# A nanobody against a DUF4258 domain-containing protein

Target, a DUF4258 domain-containing protein from Candidatus Daviesbacteria: MVIKYTKHVYDKLKLQEIIELKINLKTIAGILKNPNTVDESIEPHQSIGSLSRTLSLSVIWKREDGIIKVITFYPARKGRYESKILRRR

Starting nanobody, numbered sequentially along the chain: QVQLAETGGGLVQPGGARTLSCAASESSISINIMGWYRQAPGKPRELVAEIFDEGFARYGDSLKGRFTISRDNAANTVNLQMNNLAPEDTALYYCNADIFVGGRDYEYWGQGTQVTVSS

Predicted complex (target, then binder):
């Protein structure tokens, strides 16, 4: 799996709250490899994985020439973004 | 506590254009996703457009490329440019924002602004 990251992702990883949640490139890549939930019905795609007992991490990505490009990510309470996916249907 | 203030609604003729704007009451916070939903009478609320903090946008299926969303992260504002409006676009348009701060996520909605497309 070849993954590229936007400048925005690198900048966001430097934010104090993101560091305190221990979110790094390994966390993001791990979710892309083994997501709890994936929505590829709309681009960019969304993969959601567990961050902790109460939190999930959403990873927003697209395919570009066979490569996964990570656009952004955001933590949330578990269930938050899964509910949003259902509302789009 | 964040408040979202919508502007730009009103009456418009078919084929017309309109820009909706939404401003968050706090410009210093980081907002993950800002967007617009709409609800016509007797129908469920549906996604119109959303835009991530990186600037990439997603649109609802029924818009046929007529709408464009943009945001200004420094001001925490989001705009929806609507072109070639038709009667089926008549709805109450709601601003929406997703925020993660202090270890918690928050979702905020505006009160809605009415767009009415009439002959």
């Amino acid at each position: 799996m070849v993954i590229k990251y936007t400048k925005h992702v690198y900048d966001k990883l430097k934010l104090q709250e993101i560091i305190e949640l221990k979110i790094n490139l390994k966390t993001i890549a791990g979710i892309l490899k083994n997501p709890n939930t994936v929505d590829e019905s709309i681009e960019p795609h969304q993969s959601i994985g567990s961050l902790s007992r109460t939190l999930s991490l959403s990873v927003i990505w697209k395919r570009e020439d066979g490569i996964i490009k990570v656009i952004t990510f955001y933590p949330a309470r578990k269930g938050r973004y899964e509910s949003k996916i259902l509302r789009r249907r | 506590q964040v408040q979202l203030a919508e502007t730009g609604g009103g009456l418009v003729q078919p084929g017309g254009a309109r820009t909706l704007s939404c401003a968050a009451s706090e410009s210093s916070i980081s907002i993950n996703i800002m967007g617009w939903y709409r609800q016509a009478p007797g129908k469920p609320r549906e996604l119109v457009a959303e835009i991530f903090d990186e600037g990439f946008a997603r649109y609802g299926d029924s818009l046929k490329g007529r709408f464009t969303i943009s945001r200004d992260n420094a001001a925490n504002t989001v705009n929806l440019q609507m072109n070639n409006l038709a009667p089926e676009d008549t709805a109450l348009y709601y601003c929406n924002a997703d925020i993660f701060v202090g270890g918690r996520d928050y979702e905020y909605w505006g009160q809605g602004t009415q767009v009415t497309v009439s002959s």

All structures and mutation effects described here were inferred by computation, not measured.

## CDR2 and the acidic residues facing the target

The first round tested R58F. The binder's Arg58 lay against target Ile42, Glu43 and Pro44 and hydrogen-bonded to the Pro44 backbone. The mutation left the predicted hold on the target looser than in the starting design. No reliable complex emerged, but phenylalanine's inability to make that hydrogen bond was a plausible cause.

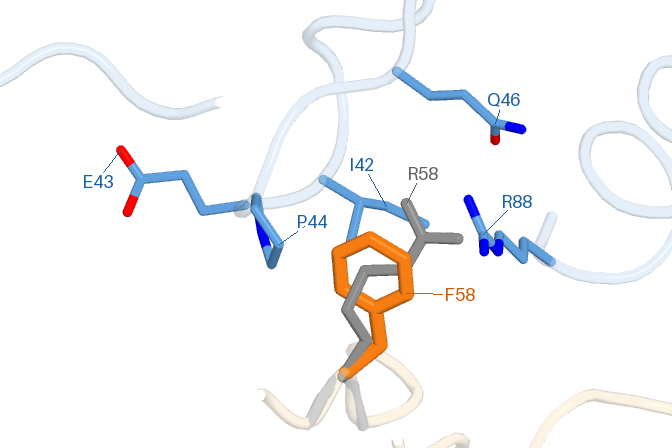
R58F near target Ile42, Glu43 and Pro44, with the old side chain gray, the new one orange and target residues blue. Here and below, any dashes link polar atoms that lie close in one sampled model; the text counts only contacts that most of the models share.

Next, F52V shrank a binder ring that rested on target Pro44, Ile60, Thr72 and Tyr74. Basically, this pushed predicted binding nowhere, and the starting design stayed. Valine reached only Thr72, but binder Ile33 and Asp98 picked up target Tyr81, perhaps compensating.

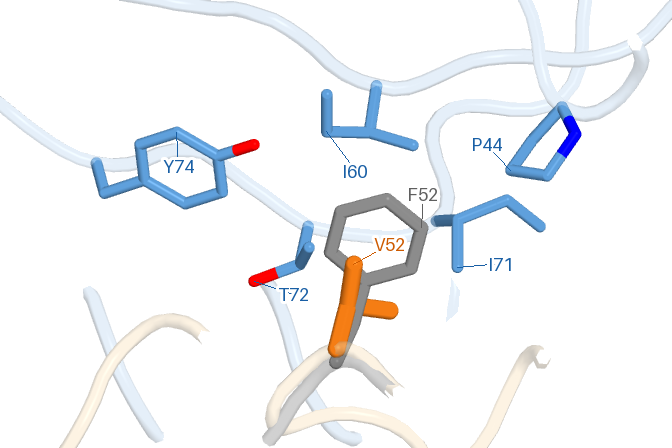
F52V beside target Pro44, Ile60, Thr72 and Tyr74.

The third round combined E54F and D98E. Binder Glu54 touched target His8 and Ile71, while Asp98 in CDR3 formed salt bridges with target Arg80 and Lys84. The pair appeared to impair predicted binding and was dropped. The complex could not be modelled reliably, and neither mutation could be blamed individually.

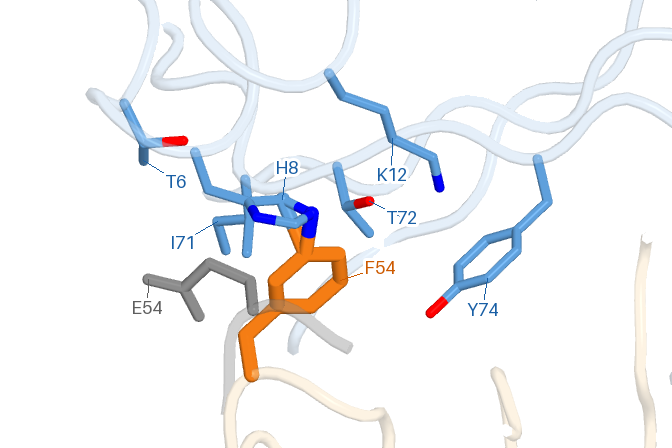
E54F near target His8 and Ile71.

## The CDR3 tip, CDR1 and neighboring contacts

V101Y enlarged a binder residue that only grazed target Glu17. Carrying it, the binder was predicted to attach about as firmly, so it was not kept. The tyrosine found no lasting partner, suggesting that this position offered little to grip.

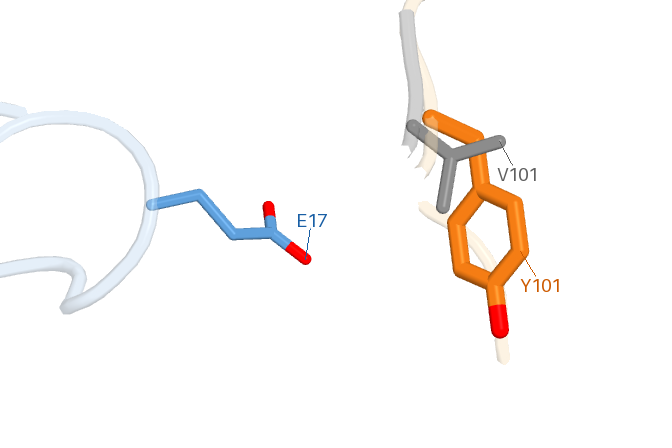
V101Y near target Glu17.

S30Y replaced a CDR1 serine that had no consistent contact with the target. It left the modelled hold tighter, and this design became the current lead. Tyr30 lay against target Lys12 and Leu15. Its ring probably helped by covering leucine and the hydrocarbon stem of lysine, a surface serine was too short to reach.

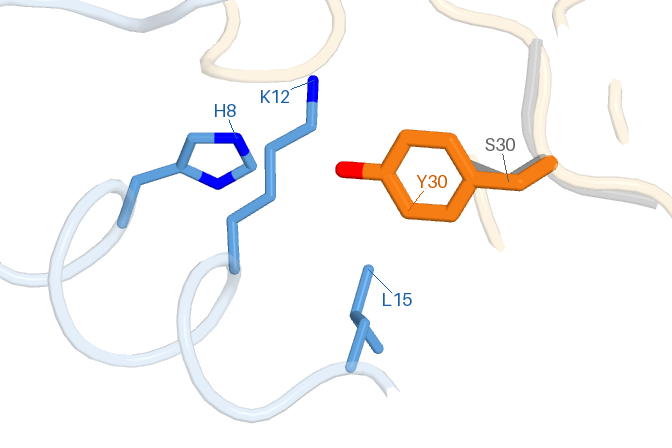
S30Y beside target Lys12 and Leu15.

The following round paired D53N with F100P. Binder Asp53 hydrogen-bonded to target His8 and Thr72 and formed a salt bridge with Lys12, while Phe100 nestled among target Glu17, Leu21, Leu55, Pro75 and Ala76. Together the mutations pushed predicted binding sharply downward and were discarded. No dependable arrangement was found. The lost charge, the lost ring or proline's backbone constraint could each have mattered.

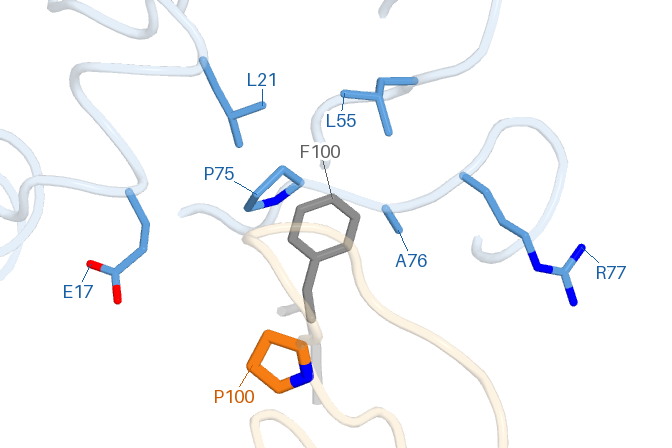
F100P among target Glu17, Leu21, Leu55, Pro75 and Ala76.

Y30D exchanged the binder's ring on target Lys12 and Leu15 for a short acid. It appeared to impair computed binding, so Tyr30 stayed. Aspartate merely brushed Leu15 and made no salt bridge with Lys12, suggesting that this spot rewarded surface coverage more than opposite charge.

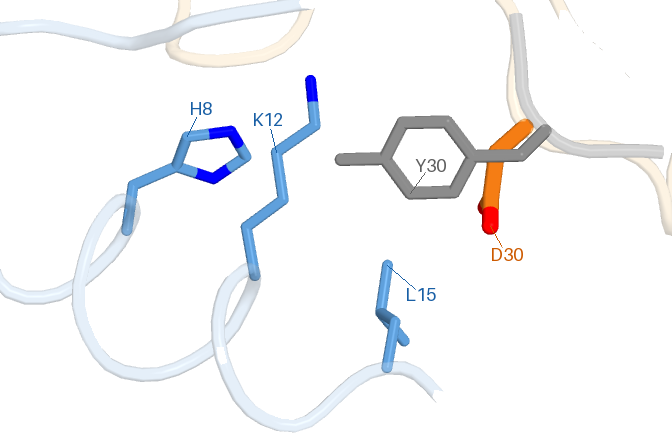
Y30D beside target Lys12 and Leu15.

N32F altered a CDR1 asparagine that hydrogen-bonded to target Lys12 and touched Tyr74. With it, the binder was expected to attach less firmly than the current lead, which stood. Phenylalanine contacted target Lys12, Tyr74 and Pro75, but that packing apparently could not repay the lost hydrogen bond.

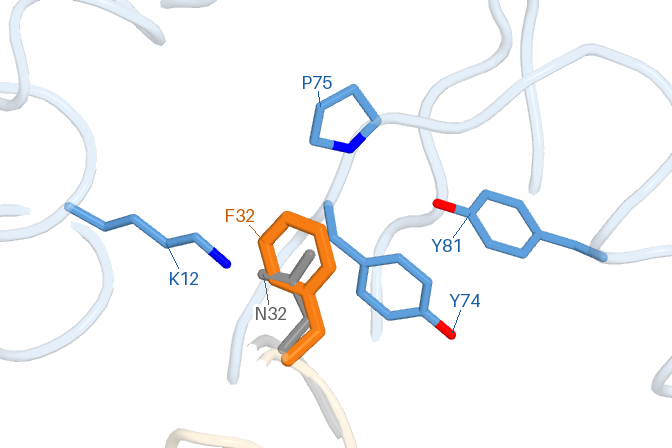
N32F near target Lys12, Tyr74 and Pro75.

## CDR2 around target Ile71, and the CDR3 flanks

F56E put an acid in place of a binder ring lying on target Pro44, Lys62 and Ile71. It left the predicted hold far tighter and was carried forward. Glu56 still touched Pro44 and Ile71 and added a salt bridge with Lys62. A polar side chain probably suited this spot beside a lysine better than a ring did, though this round could not show whether the charge itself mattered.

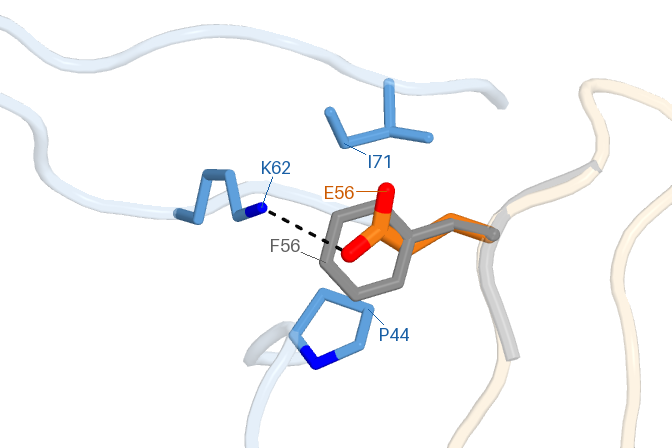
F56E beside target Pro44, Lys62 and Ile71.

E54S and D98E then came together, changing the binder glutamate on target His8 and Ile71 and the aspartate paired with target Arg80 and Lys84. They pushed modelled binding upward, and both entered the current lead. Ser54 kept the same neighbors with less bulk. The longer Glu98 retained its salt bridges and also packed against and hydrogen-bonded to target Tyr81. Either change could have supplied the gain.

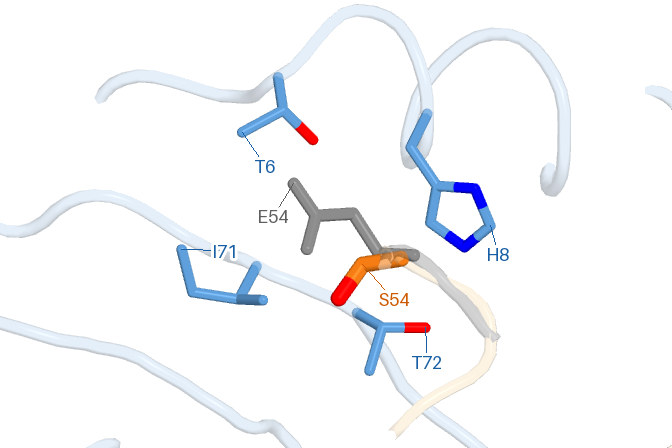
E54S beside target His8 and Ile71.

E107L removed the binder glutamate's salt bridge with target Arg80. It appeared to have essentially no effect on predicted binding and was not adopted. Leucine hardly reached Arg80. The bridge was perhaps dispensable because binder Glu98 already paired with that arginine.

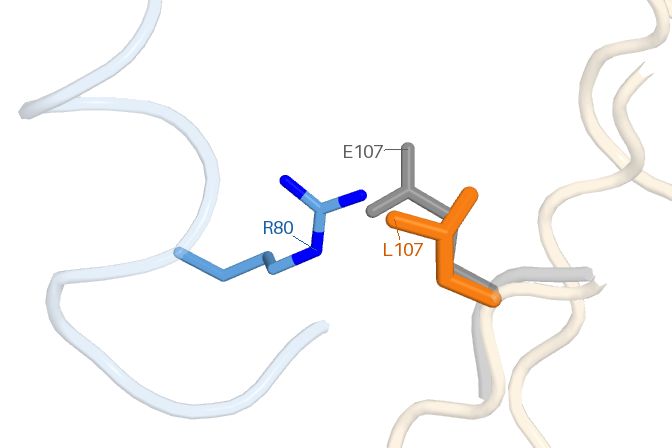
E107L near target Arg80.

S54F put a large ring where the binder's serine met target His8 and Ile71. Carrying it, the binder was predicted to attach much less firmly, so serine remained. Phe54 touched both residues and also target Thr6, yet the site seemed to tolerate bulk poorly. This made Phe54 the likelier culprit in the third round.

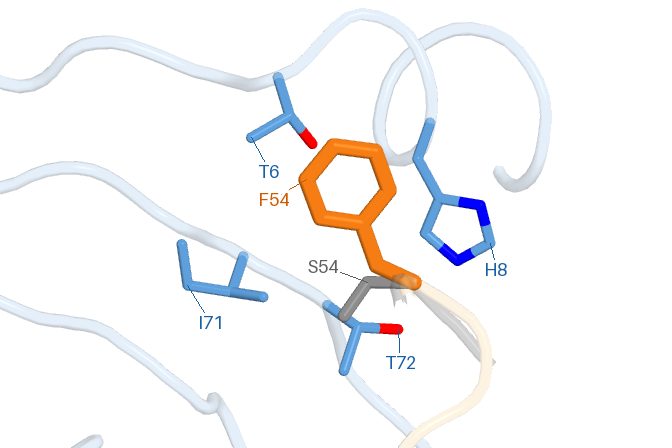
S54F near target Thr6, His8 and Ile71.

E56N neutralized the binder residue that paired with target Lys62 and touched Ile71. It left the computed hold about as it was, and Glu56 was retained. Asparagine kept the Ile71 contact without the salt bridge. The earlier gain therefore probably owed more to replacing phenylalanine with a polar residue than to charge pairing.

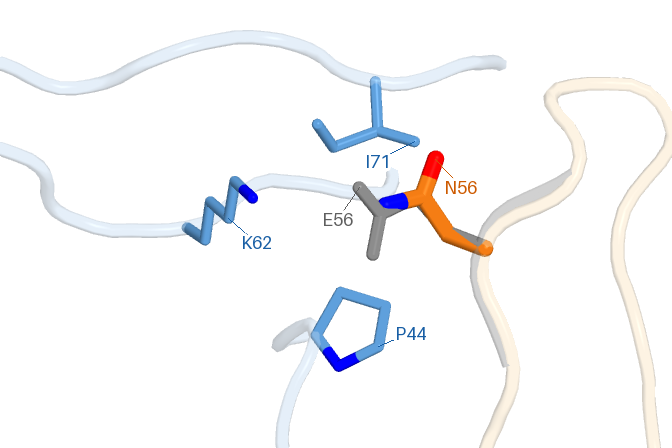
E56N beside target Lys62 and Ile71.

S54N modestly enlarged the binder side chain against target His8 and Ile71. This pushed predicted binding downward, leaving the current lead in place. Asparagine had the same neighbors, while binder Arg58 lost a hydrogen bond to target Gln46. The local contacts did not explain the drop, although it fitted a preference for small size.

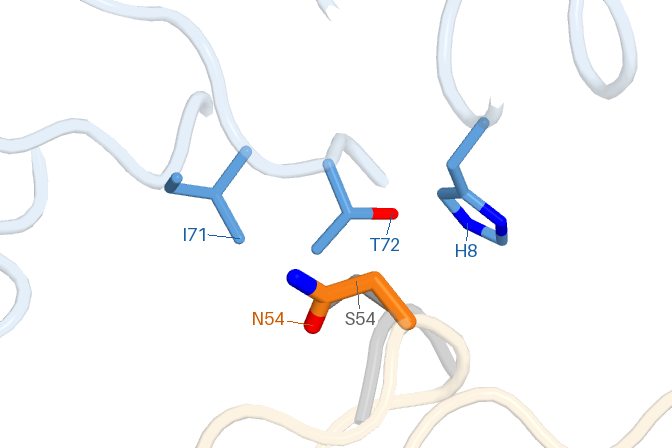
S54N beside target His8 and Ile71.

D105R reversed the charge of a CDR3 aspartate that sat against target Ala76, Arg77 and Arg80 and hydrogen-bonded to the Arg77 backbone. It appeared to impair modelled binding severely and was rejected. Arg105 touched only target Ala76 and Tyr81, and binder Glu107 lost its bridge to Arg80. Repulsion from the target's arginines, along with the lost hydrogen bond, was the likely reason.

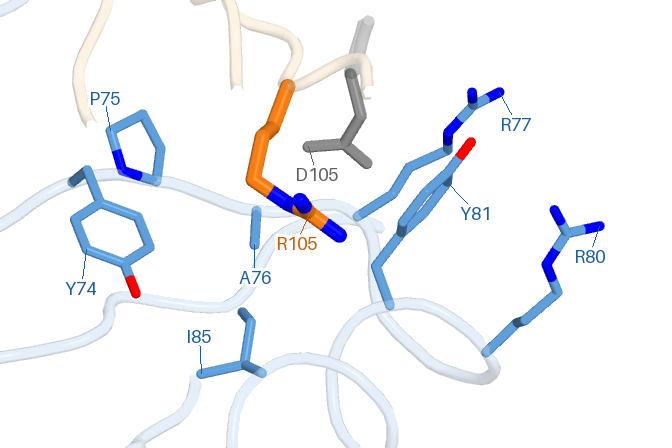
D105R near target Ala76, Arg77, Arg80 and Tyr81.

## The target's Pro44 loop and the His8 to Leu15 stretch

R58Q changed the binder arginine that now touched target Ile42 and Pro44, hydrogen-bonded to Gln46 and the Pro44 backbone, and sat near the like-charged Arg88. With glutamine, the binder was expected to attach with roughly equal firmness, so Arg58 stayed. Gln58 lost the Gln46 bond but kept the packing and the backbone bond. Set beside R58F, this suggested that hydrogen bonding to the backbone mattered more than positive charge.

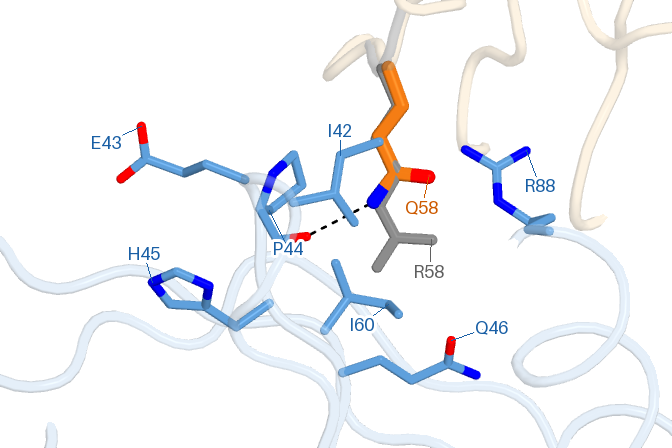
R58Q near target Ile42, Pro44, Gln46 and Arg88.

Another round joined Y30D and S54R, replacing the binder's tyrosine on target Lys12 and Leu15 and its serine on His8 and Ile71. The pair left the predicted hold far looser and was set aside. Asp30 made no persistent contact, and Arg54 spread onto target Thr6, close to the positive Lys69. Y30D alone had cost less in an earlier design, so arginine's bulk and charge probably added to the loss.

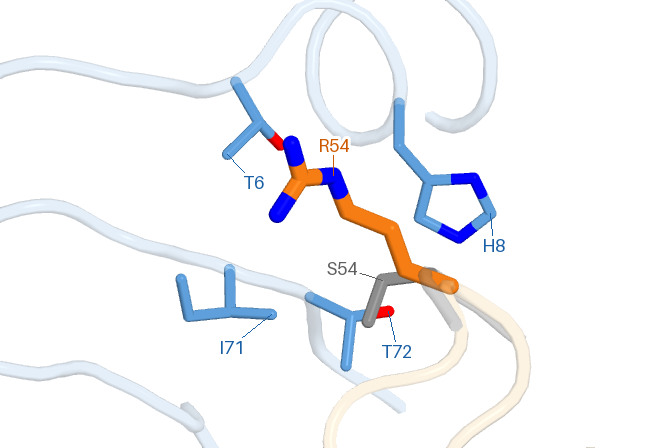
S54R near target Thr6, His8 and Ile71.

Y30N put a small neutral amide in place of the binder ring covering target Lys12 and Leu15. Basically, it pushed computed binding downward, and tyrosine was kept. Asparagine only skimmed Lys12. Like serine and aspartate, it seemed too short to cover this patch.

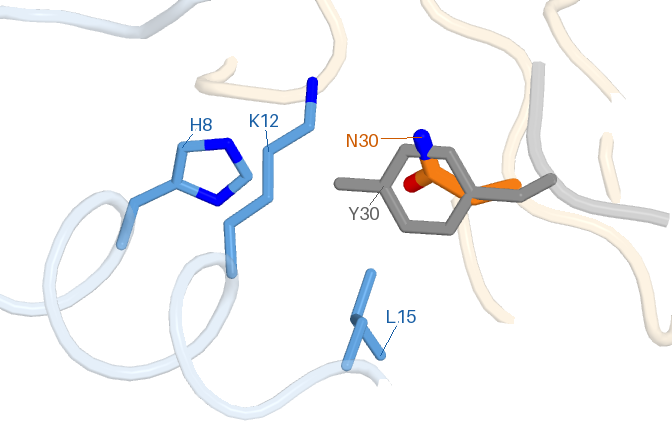
Y30N beside target Lys12 and Leu15.

## The whole interface

The best design carried S30Y, E54S, F56E and D98E. It was predicted to bind far better than the start, with a confidently modelled interface.

Its sequence: QVQLAETGGGLVQPGGARTLSCAASESSIYINIMGWYRQAPGKPRELVAEIFDSGEARYGDSLKGRFTISRDNAANTVNLQMNNLAPEDTALYYCNAEIFVGGRDYEYWGQGTQVTVSS

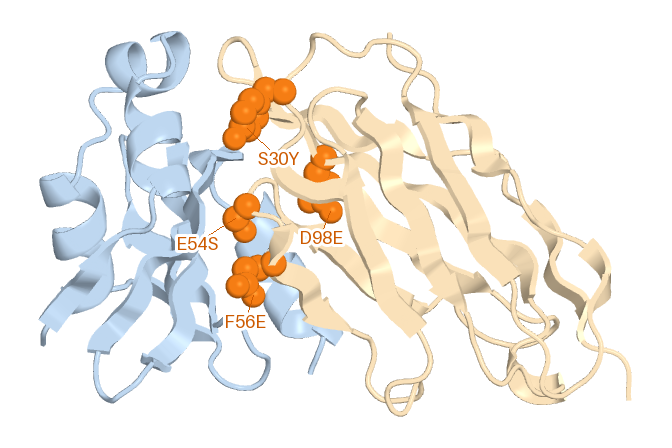
The final complex, with the target pale blue, the binder pale orange and side chains differing from the start as orange spheres.

In CDR1, the predictions favored a large ring, tyrosine, at binder position 30 to cover target Lys12 and Leu15, and a hydrogen-bonding asparagine at 32. In CDR2, they favored a small residue at 54 against target His8 and Ile71, a polar one at 56 near Lys62, and a hydrogen-bond donor at 58 for the Pro44 backbone. In CDR3, they favored acids facing the target's basic patch of Arg77, Arg80 and Lys84, notably Asp105. Glu98 fitted this pattern but was never tested alone. Binder Asp53 and Phe100 looked worth preserving, though they were only changed together.

The predictions argued against short polar residues at binder position 30, phenylalanine at 32, 56 or 58, bulk at 54 and positive charge at 105. Positions 52, 101 and 107 tolerated the substitutions tried, and the salt bridges at 56 and 107 seemed optional.